A binder at this site on a bacterial nuclear transport factor 2 family protein faced a mixed chemical problem. The largely helical surface interspersed nonpolar side chains, which favor burial, with charged ones, which are costly to strip of water without a polar partner. Variants of an antibody Fv were compared against it. All structures and binding effects described here were computed rather than measured.

Target sequence: MTVLFDDRSDDELLLIFEPMMENCLAGSNEIDHARHVRDFTDRLRNIVTRENLESQCADYQPRLGRFGKREFVCLFRRESSVAVVWRQFFTNSEDEFVNQANFVLVDGRVLIDHCLVC

Starting Fv: VH: QVQLQESGAGLVKPSETLSLTCGVAGGSISGYYWSWIRQPPGKGLEWIGEIDASGLAIYNPSLKSRVTISVDTSKSQFSLKLSSVTAADTAVYYCARANSLGNSFPILDYWGQGTLVTVSS VL: DIQMTQSPSILSASVGDRVTITCRASQSIGIFLAWYQQKPGKAPTLVIYDASKLHSGVPSRFSGTESGTEFTLTISSLQPDDFATYYCQQYLSYPWTFGQGTKLEIK

Backbone model:
């Protein structure tokens, strides 16, 4: 666990994480790879290529629409990261989805090292 | 302490391409975003776009069709090209570092001195 | 795009005065607002980030507050070095946008 995360309350951490997730999802909605991966670690950027994003969007957008409302559920503090879970909705579905992400500190900067909506 | 210095031609003819380079000294280019901002004489500031060390660029939609930002990490430089310029593109052009201060999105914490580019026949 | 509207456009004040400059966002931006100071012929410099946090080296007479979509920059006791133009900037949503500026002049 980095000292920076330990020094912050859950609400303070969410002030950081919420806009990062909002930007990430907006990038997916617009199929804008540069915007989508802006806050990813190098490791995650190598996994989520432009082609990978385009393929994912071609699959989910016709079925579900766009990412919509997102509701915080819980936050998990780990030795070197913080994981967050949201309830996620799409515009063309009433189903509830799990949005999960893992946040790390790299050279003084908070980055996303994992994200998945299922 | 990081220092940024803009360089390039100060006079550009209409319809041609404006080209500027920002040299970065006294710090690493990695780990930050690098931005271009412009200010027409006597007017306010307009964000043009940003780039990181990997070459990932994000542009202001108002300029996206005409703008390219590039980075050369081996030279600690990043650059701006703005094509098809008109008199409306006359401005002081600034380069700046975007840094994550505390717990937020990157913020423009250090700016270059700025260079005036005039578009005139 | 999120529009940032500053008021007043010009503010005349004397050394020692308490002054307040206002910036309003056209929609919610949370705390993601910065204040910059720009002196004639020079680049802007960062004063306040995250609506209320002082950047390193900025005198404590500068402060920032937020209420909804309205943001204020306050200088509690104006010094000669503080006469400049001040810009707010939002960084919640692309494109990043600036207010039109407030010129703080000596009375």
């Amino acid at each position: 666990m980095t000292v920076l995360f330990d020094d912050r309350s859950d609400d303070e951490l969410l002030l950081i994480f919420e806009p990062m997730m909002e930007n990430c999802l907006a990038g997916s909605n617009e199929i804008d790879h540069a915007r989508h991966v802006r806050d990813f670690t190098d490791r995650l950027r190598n996994i989520v290529t432009r082609e990978n994003l385009e393929s994912q969007c071609a699959d989910y957008q016709p079925r579900l629409g766009r990412f919509g409302k997102r509701e915080f559920v819980c936050l998990f503090r780990r030795e070197s990261s913080v994981a967050v879970v949201w309830r996620q909705f799409f515009t063309n579905s009433e189903d509830e989805f799990v949005n999960q992400a893992n946040f790390v500190l790299v050279d003084g900067r908070v980055l996303i090292d994992h994200c998945l909506v299922c | 302490q990081v220092q940024l210095q803009e360089s390039g031609a100060g006079l550009v003819k209409p319809s041609e391409t404006l080209s500027l380079t920002c040299g970065v000294a006294g710090g690493s280019i990695s780990g930050y975003y690098w931005s271009w901002i412009r200010q027409p004489p006597g007017k306010g500031l307009e964000w043009i776009g940003e780039i990181d060390a990997s070459g990932l660029a994000i542009y202001n939609p108002s300029l996206k069709s005409r703008v390219t930002i590039s980075v050369d990490t081996s030279k600690s430089q990043f650059s701006l090209k703005l094509s098809s310029v008109t008199a409306a593109d006359t401005a002081v052009y600034y380069c700046a570092r975007a840094n994550s201060l505390g717990n937020s999105f990157p913020i423009l914490d250090y700016w270059g001195q700025g260079t005036l580019v005039t578009v005139s026949s | 795009d999120i529009q940032m509207t500053q008021s007043p456009s010009i503010l005349s004040a004397s050394v020692g005065d308490r002054v307040t400059i206002t910036c309003r966002a056209s929609q919610s931006i949370g705390i993601f607002l910065a204040w910059y100071q720009q002196k004639p012929g020079k680049a802007p410099t960062l004063v306040i980030y995250d609506a209320s946090k002082l950047h390193s080296g900025v005198p404590s007479r500068f402060s920032g507050t937020e209420s909804g979509t309205e943001f204020t920059l306050t200088i509690s006791s104006l010094q000669p070095d503080d006469f400049a133009t001040y810009y707010c900037q939002q960084y919640l949503s692309y494109p990043w946008t600036f207010g039109q500026g407030t010129k703080l002049e000596i009375k």

HC and LC mark the binder's heavy and light chains, each numbered sequentially rather than by an antibody scheme. Each step mutated the best design so far, termed the reference, and was judged against it.

## Step 1: HC F105->L

HC F105, in CDR-H3, lay against target P19, M20 and R38. Within the binder, the HC F105->L change increased predicted affinity, and the variant became the reference. Leucine retained only the P19 contact. The smaller side chain may have fitted more comfortably, but the contacts alone did not explain the gain.

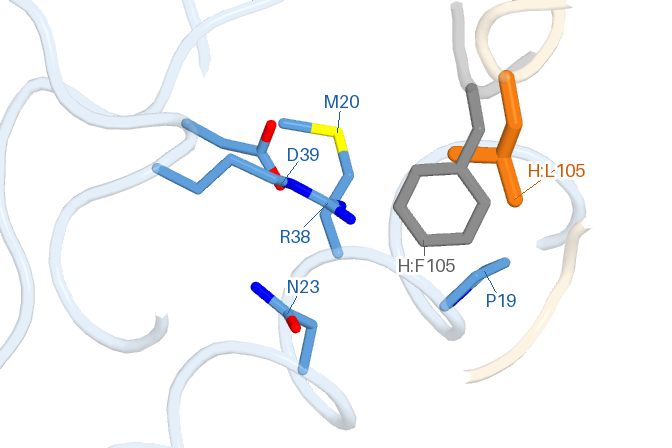
HC F105->L near target P19, M20 and R38, with the old side chain gray, the new one orange and target residues blue. The close-ups each come from a single predicted structure, whose polar contacts are dashed; a bond that most other predictions lack is treated as absent in the text.

## Step 2: HC N103->G

HC N103, also in CDR-H3, grazed target V3, R8, I16 and V110. Mutation to glycine seemed not to matter for predicted binding and was not kept. Glycine made no lasting contact, suggesting that asparagine had contributed little. Elsewhere, HC K64 gained a salt bridge to target D32, while LC K53 approached the like-charged target R8.

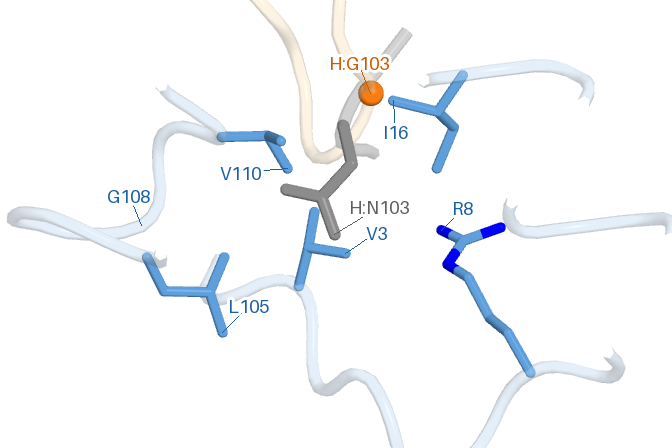
HC N103->G near target V3, R8, I16 and V110.

## Step 3: HC L56->A

HC L56, in CDR-H2, rested on target A34 and V37. Introducing alanine gave much looser predicted binding, so leucine stayed. The variant could not be placed reliably on the target. A methyl group was probably too short to cover this nonpolar patch.

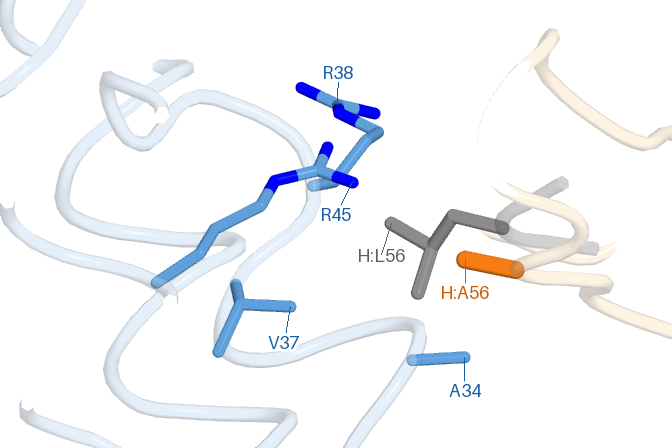
HC L56->A near target A34, V37, R38 and R45.

## Step 4: HC G31->S and HC L56->E

The backbone of HC G31, in CDR-H1, hydrogen-bonded to target R109, and HC L56 covered target A34 and V37. All told, the double variant was predicted to bind far more weakly and was dropped. No dependable binding geometry emerged. A carboxylate on a nonpolar patch was a plausible cause, although serine may also have disturbed the backbone at HC 31.

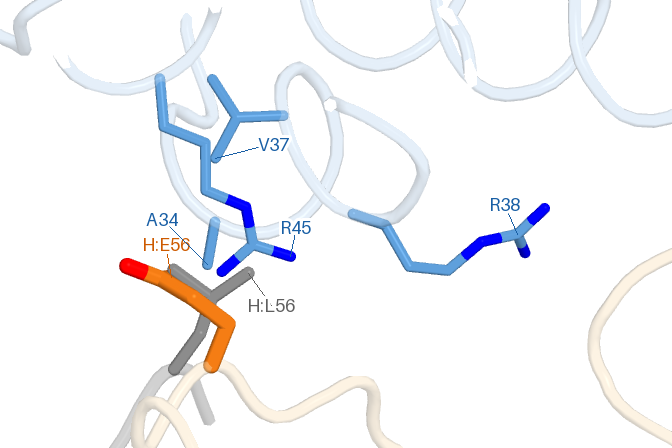
HC L56->E near target A34, V37, R38 and R45.

## Step 5: LC Y94->R

LC Y94, in CDR-L3, lay against target R35 and R38 and hydrogen-bonded to the latter. The arginine variant was a much weaker predicted binder than the reference, which stood. Its position on the target was uncertain. Replacing an aromatic ring with a positive charge beside these arginines probably traded favorable packing for repulsion.

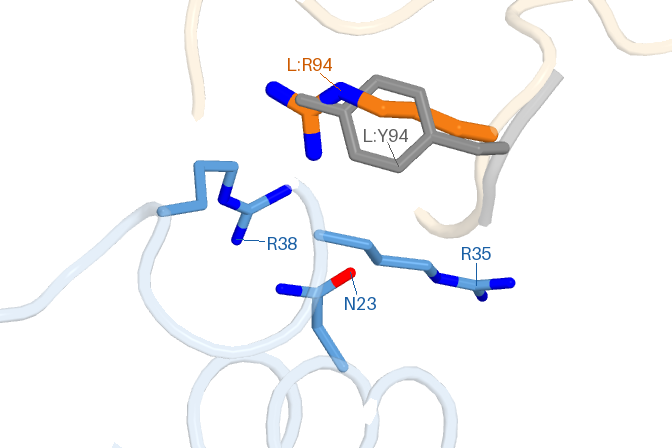
LC Y94->R, superposed on the earlier design's pose, near target N23, R35 and R38.

## Step 6: HC D52->E and HC I58->L

In CDR-H2, HC D52 formed a salt bridge with target R45, and HC I58 sat against target A34, R35 and R38. With both mutations made, predicted binding went down, and neither was retained. The complex could not be modelled with confidence. Both mutations preserved chemical class, so side-chain length or branching may have mattered, though their effects were not separable.

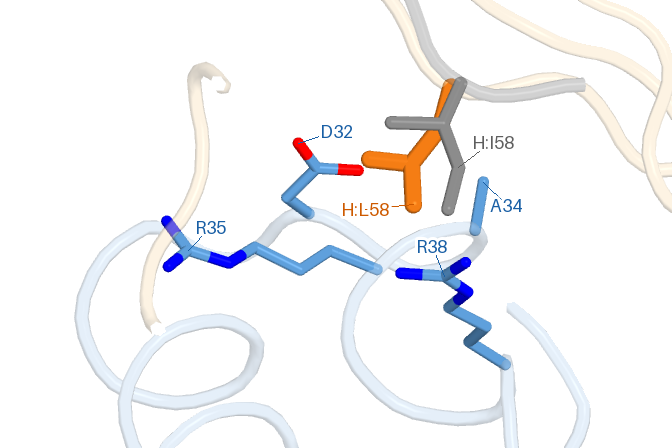
HC I58->L near target D32, A34, R35 and R38.

## Step 7: HC A53->K and HC N103->F

HC A53, in CDR-H2, had no persistent target contact, and HC N103 only brushed target V3, R8, I16 and V110. Together, the mutations greatly increased predicted affinity, and both entered the reference.

HC K53 formed a salt bridge with target D42, while HC F103 nestled among target V3, F5, R8, L13, I16 and V110. LC I31 also gained contact with target L15, and LC F32 with target L15 and I16. Filling a mostly hydrophobic pocket and adding a charge pair could each have helped, and this step did not separate them.

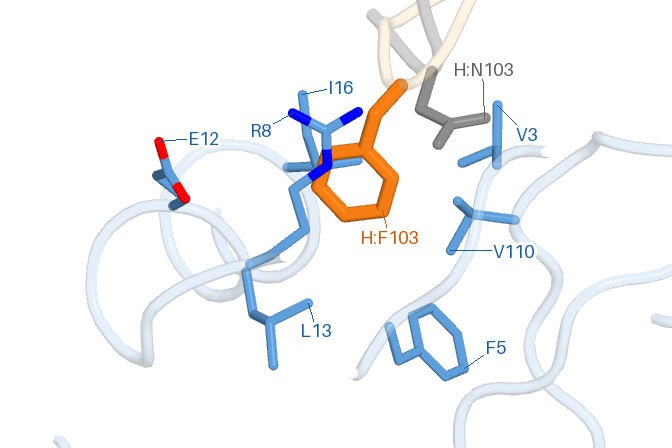
HC N103->F near target V3, F5, R8, L13, I16 and V110.

## Step 8: LC I31->T

LC I31, in CDR-L1, leaned on target L15. Mutation to threonine appeared to make little difference to computed binding, and the reference was unchanged. Threonine only skimmed L15, which suggested that close packing from this position was dispensable.

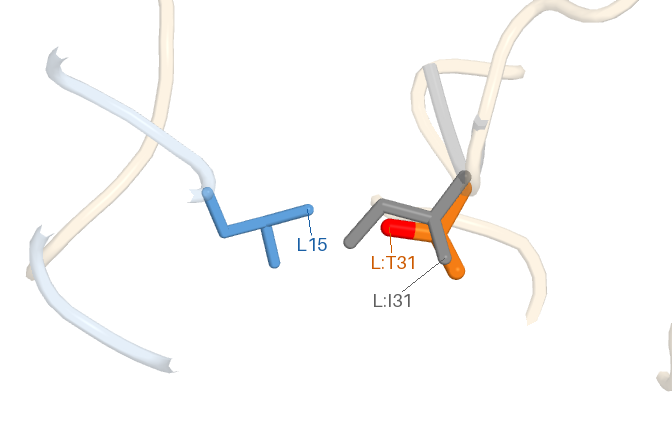
LC I31->T near target L15.

## Step 9: HC E50->R and LC Y94->V

HC E50, in CDR-H2, lightly touched target R38, while LC Y94 hydrogen-bonded to that arginine and lay against both it and target R35. Introducing the pair gave far looser predicted binding, and it was set aside. No reliable complex was obtained. The new arginine may have repelled target R38, and valine offered neither tyrosine's ring nor its hydroxyl.

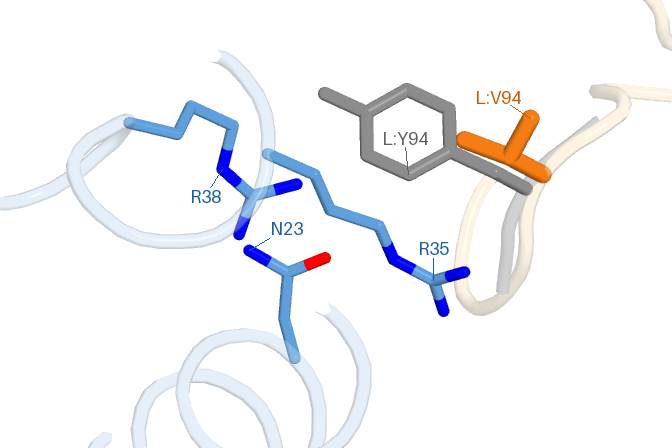
LC Y94->V, superposed on the earlier design's pose, near target N23, R35 and R38.

## Step 10: HC L56->W and HC L105->I

In the current reference, HC L56 contacted target H33 and A34, and HC L105 contacted target P19. Overall, the variant was expected to bind much more weakly, so both leucines remained. Its binding mode was unresolved. Tryptophan may have been too bulky, or the β-branched isoleucine may have distorted CDR-H3.

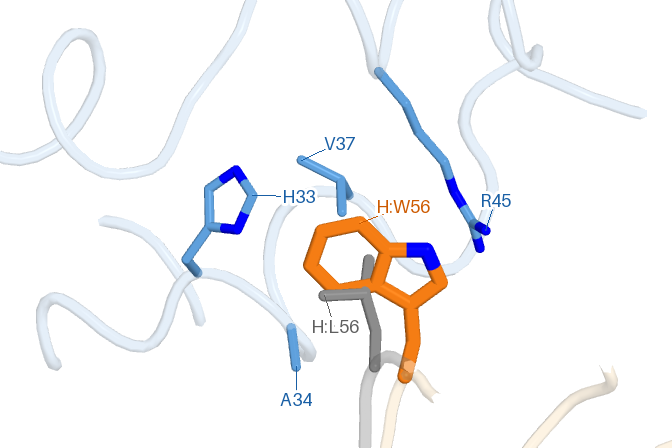
HC L56->W near target H33, A34, V37 and R45.

## Step 11: HC K53->P and HC I58->L

HC K53 paired with target D42, and HC I58 rested on target A34, R35 and R38. This variant was a far weaker predicted binder than the reference and was discarded. It adopted no well-defined orientation. Proline could not form the salt bridge and may have strained CDR-H2, while the share of HC I58->L again remained unknown.

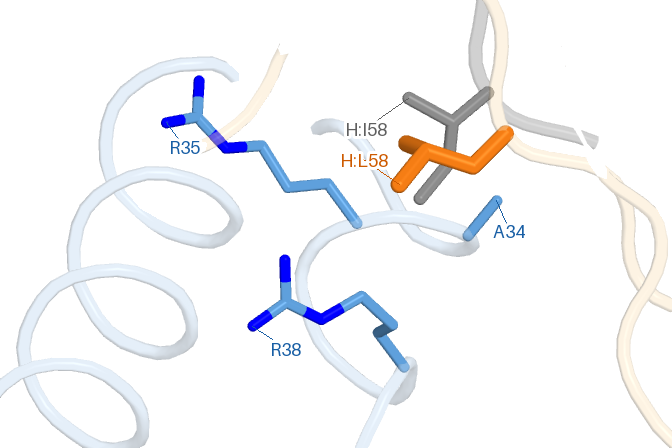
HC I58->L near target A34, R35 and R38.

## Step 12: HC I58->V and LC F32->Y

HC I58 touched target A34, R35 and R38, while LC F32, in CDR-L1, covered target L15, I16 and P19. When both were mutated, predicted binding fell sharply, and the reference stood.

Valine kept target A34 and R35 but lost R38. Tyrosine kept target I16 and P19 but exchanged packing against L15 for a hydrogen bond to its backbone. That bond apparently did not repay the lost packing or the cost of desolvating a hydroxyl, although neither mutation was tested alone.

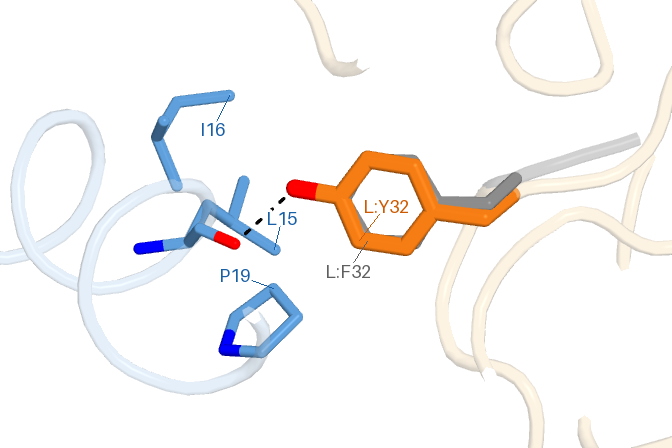
LC F32->Y near target L15, I16 and P19.

## Step 13: LC W96->Q

LC W96, in CDR-L3, made only glancing contact with target R38. The change to glutamine greatly decreased predicted affinity and was not adopted. Glutamine had no stable target contact, and HC L56 gained one with target R45. These small shifts did not explain the loss. Tryptophan may have supported the binding loops where the heavy and light chains meet.

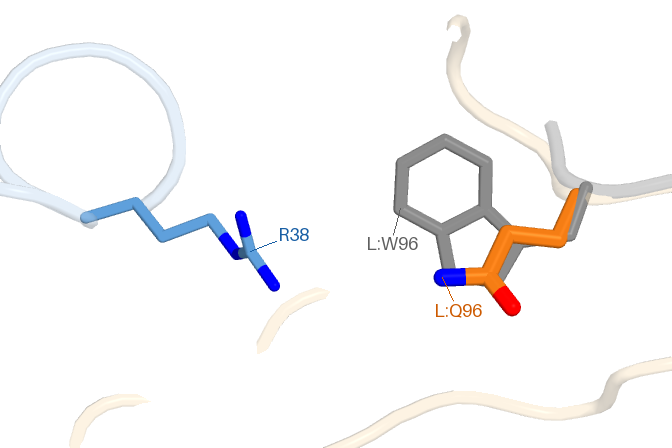
LC W96->Q near target R38.

## Step 14: HC F103->Y

HC F103 sat among target V3, F5, R8, L13, I16 and V110. Mutation to tyrosine seemed to hurt predicted binding severely, so phenylalanine was retained.

Tyrosine contacted only target I16. The salt bridge between HC K53 and target D42 disappeared, as did the contacts of LC F32 with target L15 and I16. The pocket probably could not accommodate the added hydroxyl, displacing the ring and shifting the wider interface.

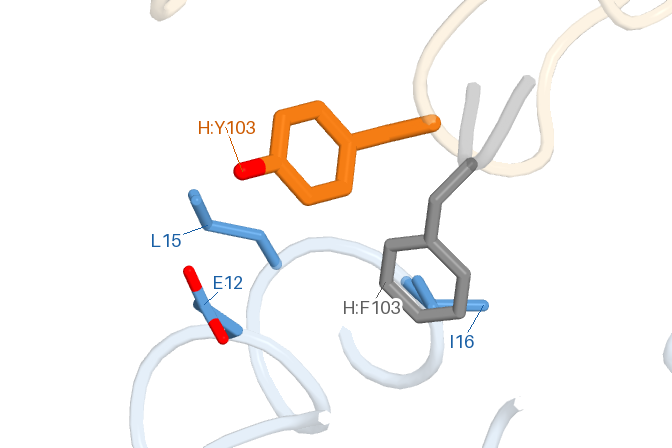
HC F103->Y, with the old binder superposed on the new pose, near target E12, L15 and I16.

## Step 15: HC I58->V and LC Y94->D

Both original residues lay against target R35 and R38, with HC I58 also reaching target A34 and LC Y94 hydrogen-bonding to target R38. All told, the variant was computed to bind far more weakly and was not carried forward. No trustworthy placement was found. Although aspartate complemented the arginines in charge, it may have been a poor substitute for the ring, and the shorter valine may have added to the loss.

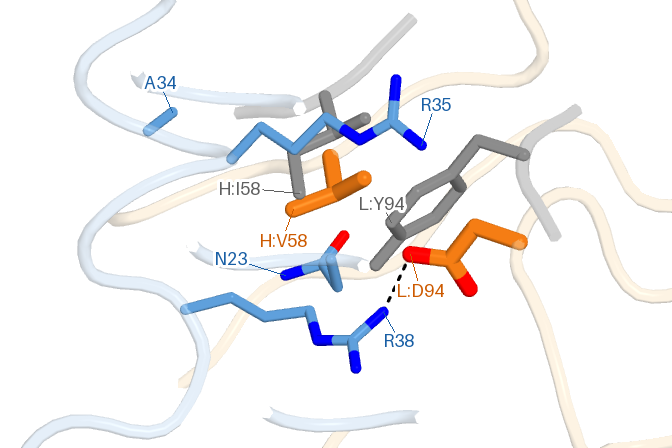
LC Y94->D and HC I58->V near target N23, A34, R35 and R38.

## The best design and the target's preferences

The best design came from step 7. It carried HC A53->K, HC N103->F and HC F105->L, had a confidently modelled interface, and was predicted to bind far better than the starting Fv.

Final Fv: VH: QVQLQESGAGLVKPSETLSLTCGVAGGSISGYYWSWIRQPPGKGLEWIGEIDKSGLAIYNPSLKSRVTISVDTSKSQFSLKLSSVTAADTAVYYCARANSLGFSLPILDYWGQGTLVTVSS VL: DIQMTQSPSILSASVGDRVTITCRASQSIGIFLAWYQQKPGKAPTLVIYDASKLHSGVPSRFSGTESGTEFTLTISSLQPDDFATYYCQQYLSYPWTFGQGTKLEIK

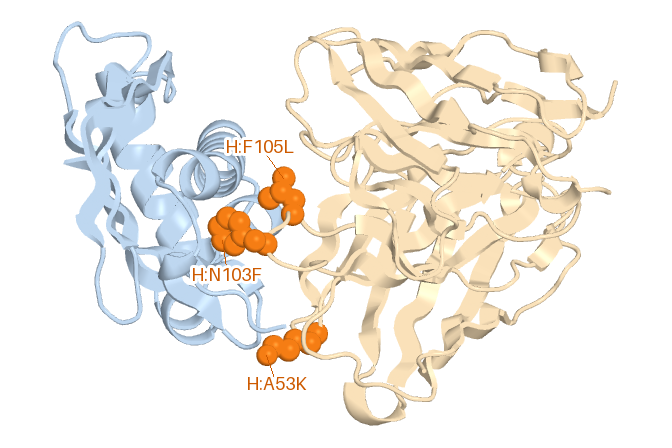
The whole final complex, with the target pale blue, the binder pale orange and side chains differing from the start as orange spheres.

On the site's nonpolar side, the predictions favored phenylalanine at HC 103, in the pocket around target F5, L13 and I16, and leucine over phenylalanine at HC 105. LC F32 and LC L92 joined that leucine around target P19, while LC 31 accepted either isoleucine or threonine.

On the charged side, they favored nonpolar and aromatic packing combined with polar pairing. HC L56 covered target A34, LC Y94 and HC I58 lay along target R35 and R38, and HC D52 and HC K53 formed salt bridges with target R45 and D42, respectively. The evidence for HC 52, 53 and 58 and LC 32 came only from paired mutations. HC Y33 hydrogen-bonded to target R38 and R109, and HC S54 to target R45, but neither was varied.

The predictions most clearly disfavored tyrosine at HC 103, alanine at HC 56, arginine at LC 94 and glutamine in place of LC W96. They thus argued against burying a hydroxyl in the pocket, trimming the hydrophobic cover at HC 56, placing positive charge beside target R35 and R38, or treating a residue as expendable because it made little target contact.